# Designing a minibinder against a FLYWCH-type domain-containing protein

The target is a FLYWCH-type domain-containing protein from Caenorhabditis.

Target sequence: MIFYLLLILISTVLASEEQHAPPILVGGSYTLSTNYEGARNSTGIKRLLYSDDSRWQFFHFCTKDGKNKDKCGAWVDENDKKIAGANNNVKQVEDGTEISKMQLSDSGRYSRHPSDPVKEALEWVVVSVQEGPKPPPPTY

Starting minibinder sequence: GLSPEELERWRREFFKEYRRQAERFRVYYIRRFDAAGGDPEEQARIAAEYKRRRKEFWRNVQEYFEREWRRRQ

Here is the predicted structure of the unmutated complex.
């Protein structure tokens, strides 16, 4: 038990350091690629923001039949309650999910939802939104 | 040197392609990981290689950006 938990913690730390995305300037866009076999079954994307890293947020894709329209198309918490003031400029594109008009408060970790826990180190992406024109600080 | 506005435009374009490369790089490693299904030791080696190479990639991009930024000021 303890050995297994220690391995999970080590993997999480290493994945965090290795998952930094290139910096995005305020107003920019990022596309999370999902053009691989297991990702076609994604129902949305999820994130943990640096400004609020105690809770998961989900952006569910709206289904064509409209059955999930009470929770889709906007960032929601784990209880499907809309997150006030969230940047909902999120759309599916050919090779993934594009988040646009990004602000400093959009910085955090992003993944497809549901993600595969066996591949967690590969599925998380760190998004760092920054002011220009200065170079981004080194992350490590 | 470039004006502040020209530097801003150049910086936006500079990272645009590297963001695309980073995503292609991640997807490539996901595909290798999946292809090694049934071999947990090979999957662990692939994940470790990805972590190392992504760290190197980002470090190299940052160093290159800083050199090119300095030249254009």
């Amino acid at each position: 038990m303890i050995f297994y938990l220690l391995l999970i913690l080590i993997s999480t730390v290493l994945a965090s350091e290795e998952q930094h995305a290139p910096p995005i300037l305020v107003g920019g866009s990022y596309t999370l690629s999902t053009n691989y076999e297991g990702a076609r079954n994604s129902t949305g994307i999820k994130r943990l923001l640096y400004s609020d890293d105690s809770r998961w947020q989900f952006f569910h894709f709206c289904t064509k039949d409209g059955k999930n329209k009470d929770k889709c198309g906007a960032w929601v918490d784990e209880n499907d309650k809309k997150i006030a003031g969230a940047n909902n400029n999120v759309k599916q594109v050919e090779d993934g999910t594009e988040i646009s008009k990004m602000q400093l408060s959009d910085s955090g970790r992003y993944s497809r939802h549901p993600s595969d826990p066996v591949k967690e180190a590969l599925e998380w992406v760190v998004v760092s939104v920054q002011e220009g024109p200065k170079p981004p600080p080194p992350t490590y | 040197g470039l004006s502040p506005e020209e530097l801003e435009r150049w910086r936006r374009e500079f990272f645009k392609e590297y963001r695309r490369q980073a995503e292609r790089f991640r997807v490539y490693y996901i595909r290798r990981f999946d292809a090694a299904g049934g071999d947990p030791e090979e999957q662990a080696r692939i994940a470790a290689e990805y972590k190392r190479r992504r760290k190197e990639f980002w470090r190299n991009v940052q160093e290159y950006f800083e050199r090119e930024w300095r030249r254009r000021q």

All structures and binding outcomes here come from computation rather than experiment.

## Around target L122 and Y30

Is the A47I variant predicted to be a better binder than the starting design?

Yes, it is predicted to be better. A47, on the binder's second helix, makes no steady contact, whereas I47 rests against target L122. The larger hydrophobic side chain probably fills space that alanine leaves empty. This variant becomes the reference, the best design so far, on which further substitutions are made and judged.

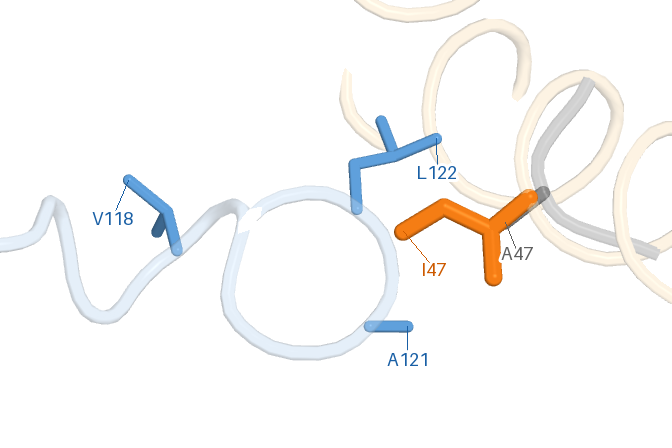
A47I with target V118, A121 and L122, showing the old side chain in gray, the new one in orange and target residues in blue. Only one of the repeated predictions is pictured each time, with dashes for its possible hydrogen bonds; a bond that most other predictions lack is treated as absent in the text.

Is predicted binding to the target preserved in the variant with R19V and Y29M?

It is preserved and improved in the model, and both substitutions join the reference. On the binder's first helix, R19 lies against target P22 and I24, while V19 meets P22 and Y30. Binder residue 29 only grazes target L122, as either tyrosine or methionine. A compact valine may suit the proline and tyrosine rings, but neither substitution is tested alone.

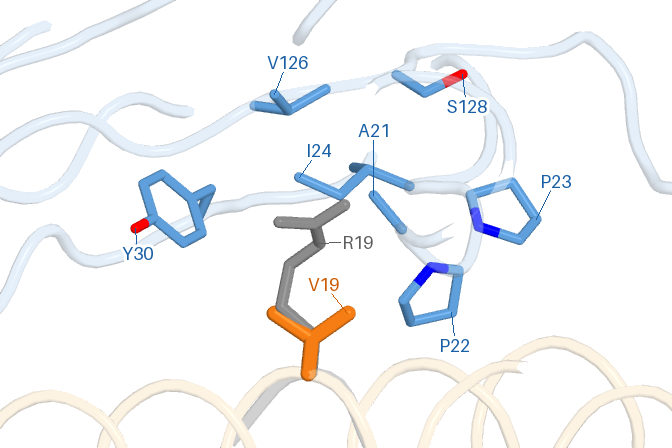
R19V among target residues including P22, I24 and Y30.

Are R26V and K51F expected to make this a weaker binder?

Yes, far weaker in the prediction, with no reliable placement on the target. In the reference, binder R26 hydrogen-bonds from the first helix to the backbone of target S33 and L122 and lies against L122 and V125. Valine has neither that reach nor the side-chain donors. Binder K51, on the second helix, only brushes target A121, so R26V is the likelier cause, though it is not isolated. Neither substitution is kept.

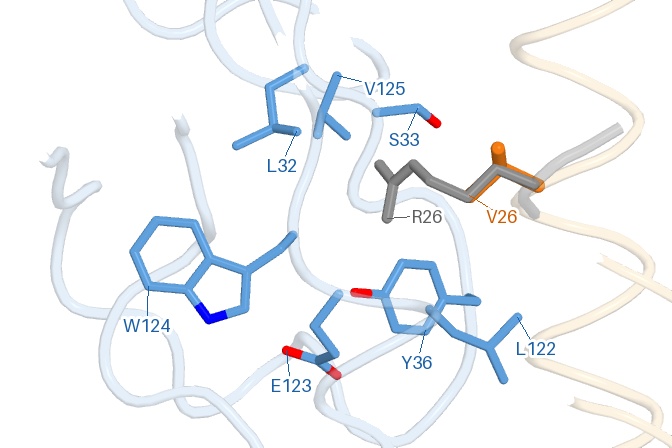
R26V overlaid on the reference pose, near target S33, L122 and V125.

## Along the binder's first helix

Is the variant with R12L and E23K predicted to be the better binder?

No, it is predicted to be far worse, and the model finds no dependable pose. Binder R12 normally touches target L25 and hydrogen-bonds to the V26 backbone. Binder E23 lies against target Y30 and hydrogen-bonds to both that residue and the S33 backbone. Leucine cannot supply the arginine's bond, and lysine turns an acceptor into a positively charged donor, so either could be responsible. The reference stands.

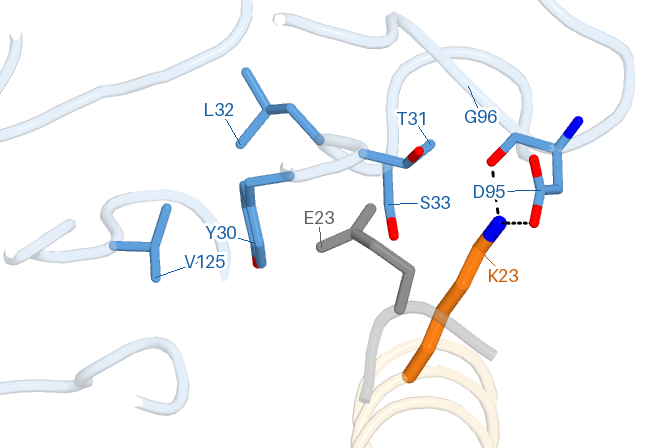
E23K with target Y30, T31, L32 and S33.

Does modelled binding survive R11I, V27H and F33L?

No, it is sharply reduced, with no trustworthy pose, and the variant is set aside. In the reference, binder R11 touches target L25 and P133 and hydrogen-bonds to the P133 backbone. Binder V27 meets target Y36, and binder F33 covers target V118, K119 and L122. Two shorter side chains and a more polar one may disturb all three patches, but their shares cannot be separated.

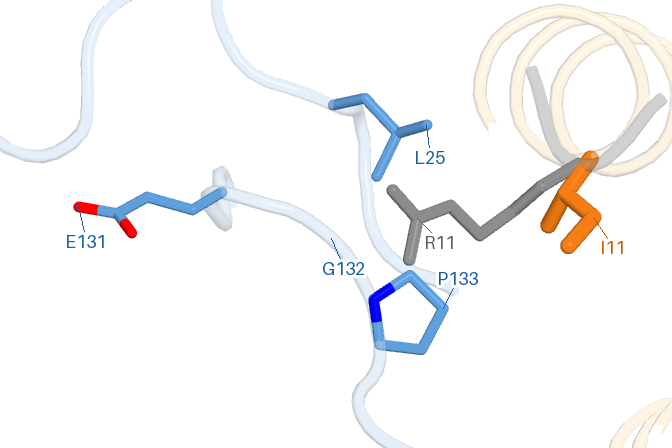
R11I overlaid on the reference pose, beside target L25, G132 and P133.

Do R11M, E23H and K51R weaken predicted binding?

Yes, greatly. The binder cannot be placed with confidence, and the reference stays. Methionine cannot form binder R11's hydrogen bond to the target P133 backbone, and histidine probably fails to reproduce binder E23's bonds to target Y30 and S33. K51R keeps the charge at a position that scarcely reaches target A121, so it seems the least likely cause.

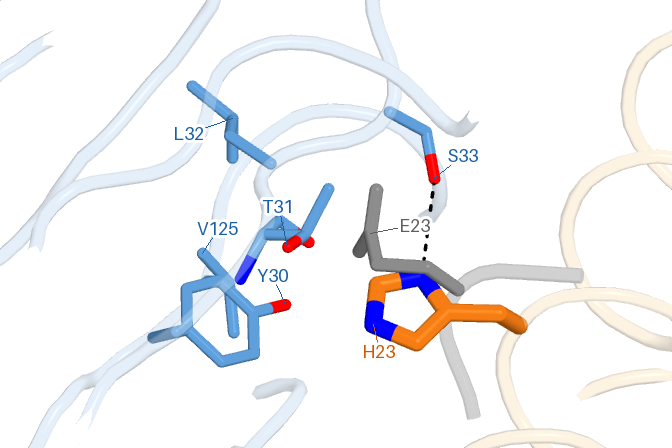
E23H near target Y30, S33 and V125.

## Beside target H20 and P22

Is the W58Q variant predicted to bind better than the reference?

No, it is predicted to be comparable, and it is not carried forward. W58, on the binder's second helix, lies against target H20, A21 and P22 and hydrogen-bonds to the H20 backbone. Q58 retains only the interactions with H20. The pose shifts, however, and binder Y18 comes to rest on target P22 and P23, which may make up for the missing ring.

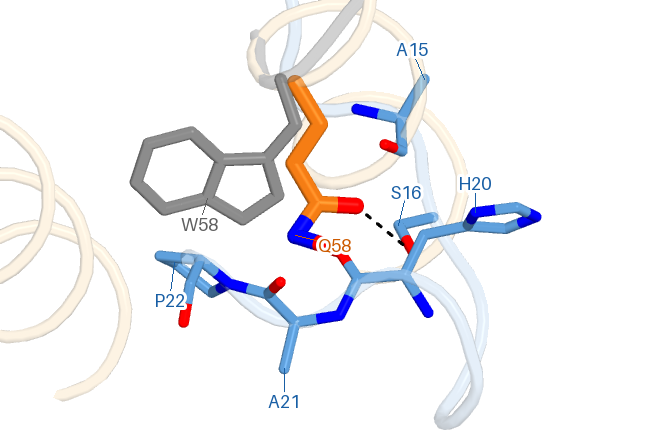
W58Q with target H20, A21 and P22, the old binder overlaid on the new pose.

## From target Y30 to Y36

Is predicted binding preserved in the E23M variant?

No, it falls steeply, no convincing pose emerges, and the reference keeps E23. Methionine is similar in length to glutamate but lacks its carboxylate. This single substitution isolates the position and suggests that the hydrogen bonds to target Y30 and the S33 backbone matter more than simply filling the space.

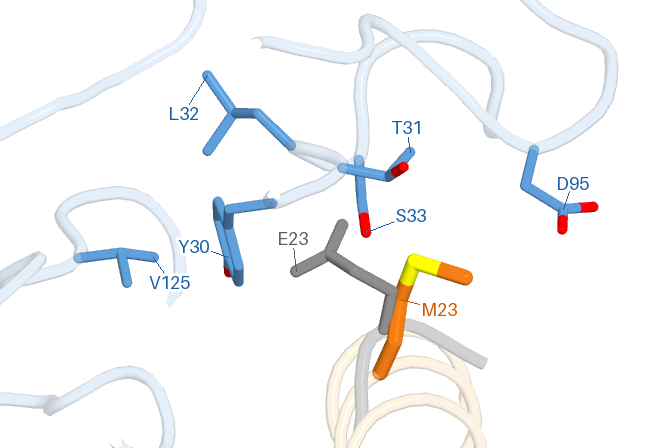
E23M beside target Y30, S33 and D95.

Do R12M, V27M and D34Q make this a weaker binder in the model?

Yes, it is predicted to be much weaker, so none is kept. Binder M12 still touches target L25 but loses the hydrogen bond to the V26 backbone. Binder M27 spreads beyond target Y36 to S33 and N35. At binder position 34, a salt bridge to target K119 gives way to a hydrogen bond with the target E37 backbone. Binder R26 also stops leaning on target L122. The added contacts apparently do not repay those lost.

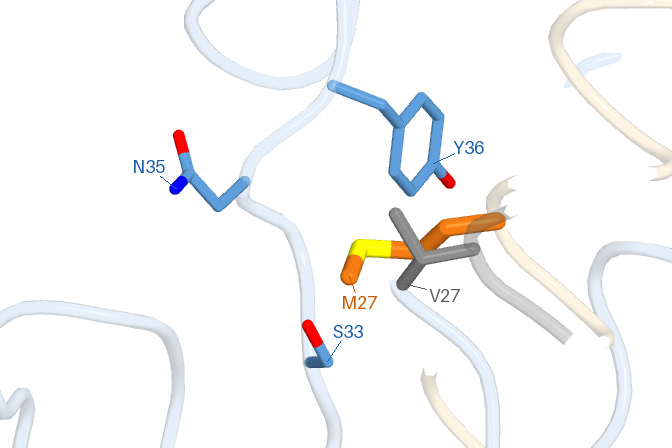
V27M with target S33, N35 and Y36.

Is the variant with V19A, I30V and F33Y predicted to be the better binder?

No, it is predicted to be worse and is dropped. Binder A19 keeps target Y30 but loses P22, binder V30 still meets target Y36 and L122, and binder Y33 keeps target K119 and L122 but loses V118. Elsewhere, binder E23 gains target L32, while binder R12 and R26 lose their packing against target L25 and L122 respectively. Thinner nonpolar contact across several sites is a plausible explanation.

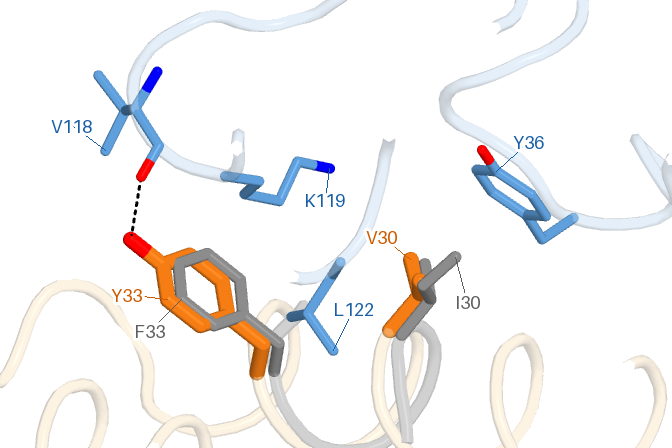
F33Y and I30V with target Y36, V118, K119 and L122.

Does the V27A variant retain the reference's predicted binding?

No, predicted binding is reduced, and V27 stays. The binder's valine sits against target Y36, whereas alanine only skims S33, N35 and Y36. Binder R31 picks up contact with that tyrosine, apparently without compensating. Position 27 seems to need more nonpolar bulk than a methyl group offers.

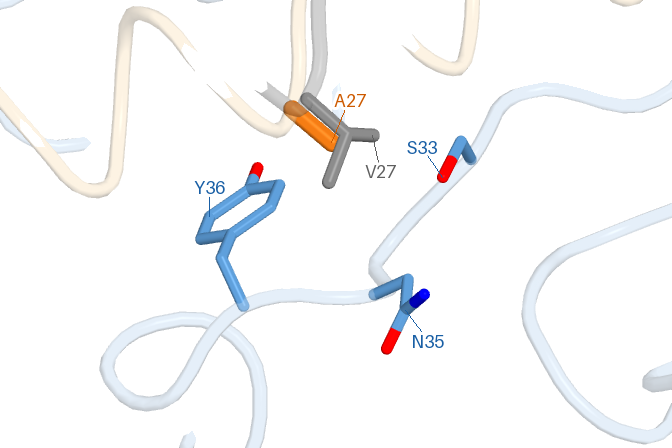
V27A beside target S33, N35 and Y36.

## The target segment from H20 to I24

Are Y18K, W58E and R70K expected to weaken binding?

No, the variant is predicted to bind more strongly, and it becomes the reference. Binder Y18, on the first helix, has no steady contact, but K18 reaches target P22, presumably through its aliphatic stem. Binder E58 still touches target H20 and A21, giving up the tryptophan's P22 contact and H20 backbone bond. On the binder's second helix, R70K removes a faint contact with target P136. These contacts do not clearly explain the gain, and no single substitution can be credited.

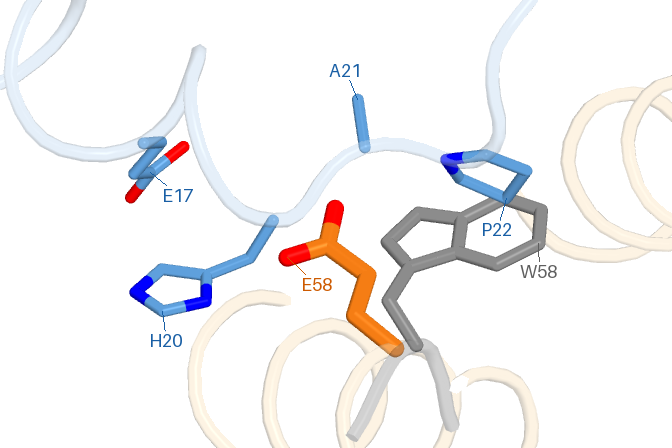
W58E with target E17, H20, A21 and P22.

Is the variant with V19R and E41A predicted to bind better?

No, it is predicted to be about equal, so the reference is unchanged. Binder R19 keeps target P22, trades Y30 for I24, and hydrogen-bonds to the backbone of P23 and S29. Binder position 41, on the second helix, has no steady contact either way. Binder Y50 and R54 gain target Q19, and R54 bonds to the target H20 backbone, while binder E58 loses target A21. Arginine and valine both appear workable here, which cautions against crediting the earlier gain to R19V alone.

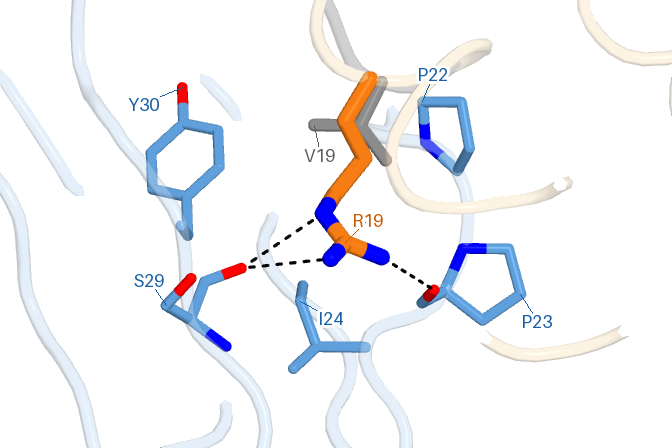
V19R with target P22, P23, I24, S29 and Y30.

## Polar and nonpolar contacts of the first helix

Is modelled binding preserved with E23W and R31M?

No, it is greatly reduced, with no credible pose, and both are rejected. Tryptophan puts a bulky ring where binder E23 bonds to target Y30 and S33, and methionine cannot make binder R31's hydrogen bond to the target N35 backbone. The E23M result suggests that losing the glutamate could be enough, though R31M may contribute.

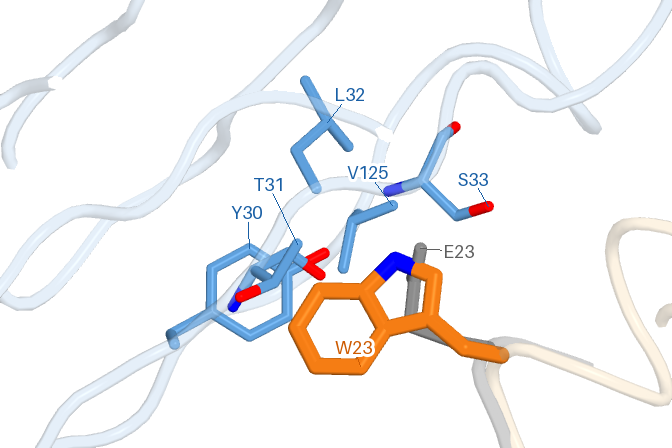
E23W overlaid on the reference pose, near target Y30, L32 and S33.

Do E8F and D34E make this a weaker binder in the prediction?

No, predicted binding is essentially unchanged, and the reference stays. Binder E8 only grazes target L25, G132 and P133, whereas F8 rests on K134. Binder E34 keeps the salt bridge to target K119, touches target E37, and bonds to the backbone of E37 and G38. Binder R12 loses its bond to the target V26 backbone, perhaps offsetting these gains. Unlike D34Q, D34E retains the negative charge, which may be why it is tolerated.

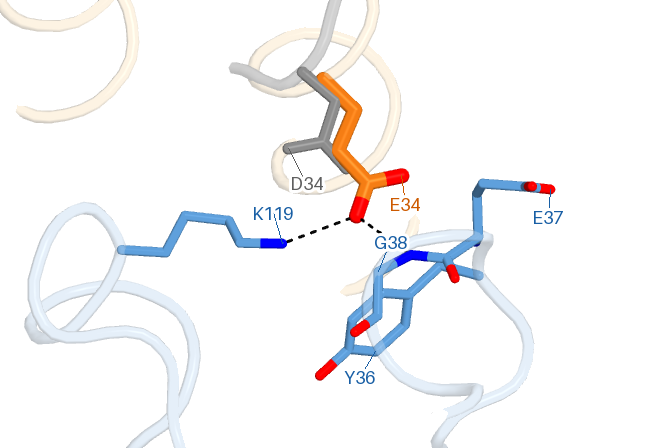
D34E with target Y36, E37, G38 and K119.

Is the variant with F15Y, I30V and E58P predicted to be the better binder?

No, it is predicted to be worse and is not adopted. Binder F15 covers target P22 and P23, while Y15 meets P23, L25 and P133. Binder V30 keeps target Y36 and L122, and binder P58 keeps target H20 and A21. Binder V19 and F57 gain target I24 and P22 respectively, but binder R11 and W69 both lose their packing against target P133. Proline may strain the second helix, and I30V recurs from another lower-ranked variant, but the cause is unresolved.

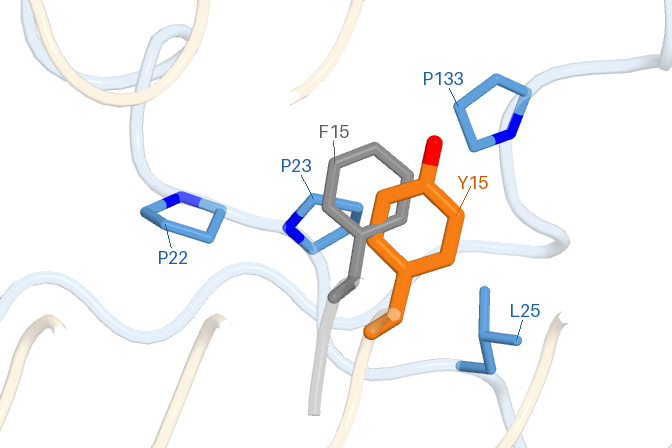
F15Y with target P22, P23, L25 and P133.

Is predicted binding preserved with E8M, E23L and I30L?

No, it is reduced, and the reference holds. Binder M8 reaches target P135 in place of glutamate's glancing contacts, and binder L30 keeps target Y36 and L122. Binder L23 touches target T31, S33 and D95 but makes none of glutamate's hydrogen bonds. Binder R12 loses target L25, and binder R26 and R31 lose their bonds to the target S33 and N35 backbones.

In return, binder F15 and V19 gain target L25 and I24, and binder R26 now hydrogen-bonds to target Y30. That rearrangement may explain why the loss is milder than in other variants lacking E23.

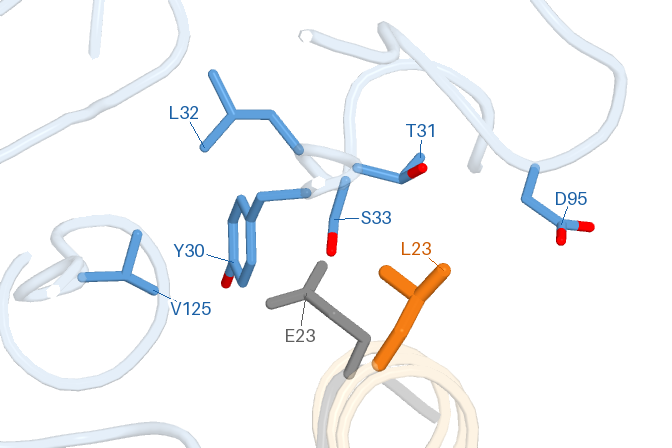
E23L with target Y30, T31, S33 and D95.

## The whole interface

The best design overall carries Y18K, R19V, Y29M, A47I, W58E and R70K. It is predicted to bind far better than the start, and its interface is modelled with confidence.

Its sequence is: GLSPEELERWRREFFKEKVRQAERFRVYMIRRFDAAGGDPEEQARIIAEYKRRRKEFERNVQEYFEREWKRRQ

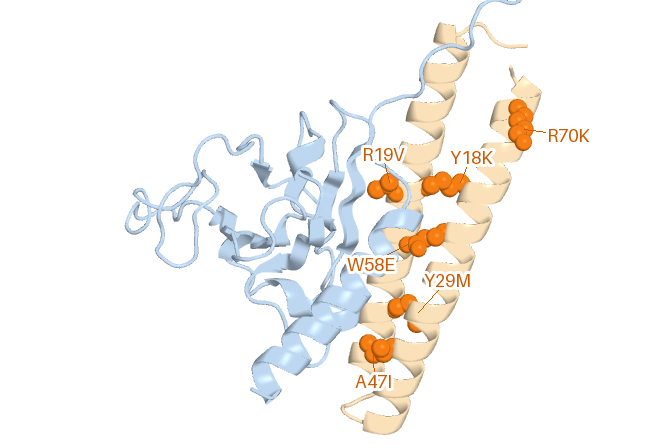
The final complex, with the target in pale blue, the binder in pale orange and side chains that differ from the start as orange spheres.

The predictions favor a binder whose first helix carries most of the interface. The clearest preference is glutamate at binder position 23, bonded to target Y30 and the S33 backbone, since every variant that replaces it ranks lower. Combined substitutions also suggest keeping arginines at binder positions 12, 26 and 31 to reach the target backbone, and an acidic residue at 34 to pair with target K119.

Around these polar contacts, the predictions favor well-fitted hydrophobic side chains: binder V27 against target Y36 and binder I47 against target L122. Less direct evidence supports binder I30 and F33 on the same patch and binder F15 on target P22 and P23. Binder positions 19 and 58 are more permissive, with valine or arginine at 19 and tryptophan, glutamine or glutamate at 58.

The predictions argue against replacing binder E23 or leaving only alanine at 27 or 47 and, more tentatively, against shortening R26, neutralizing position 34 or putting proline in the second helix.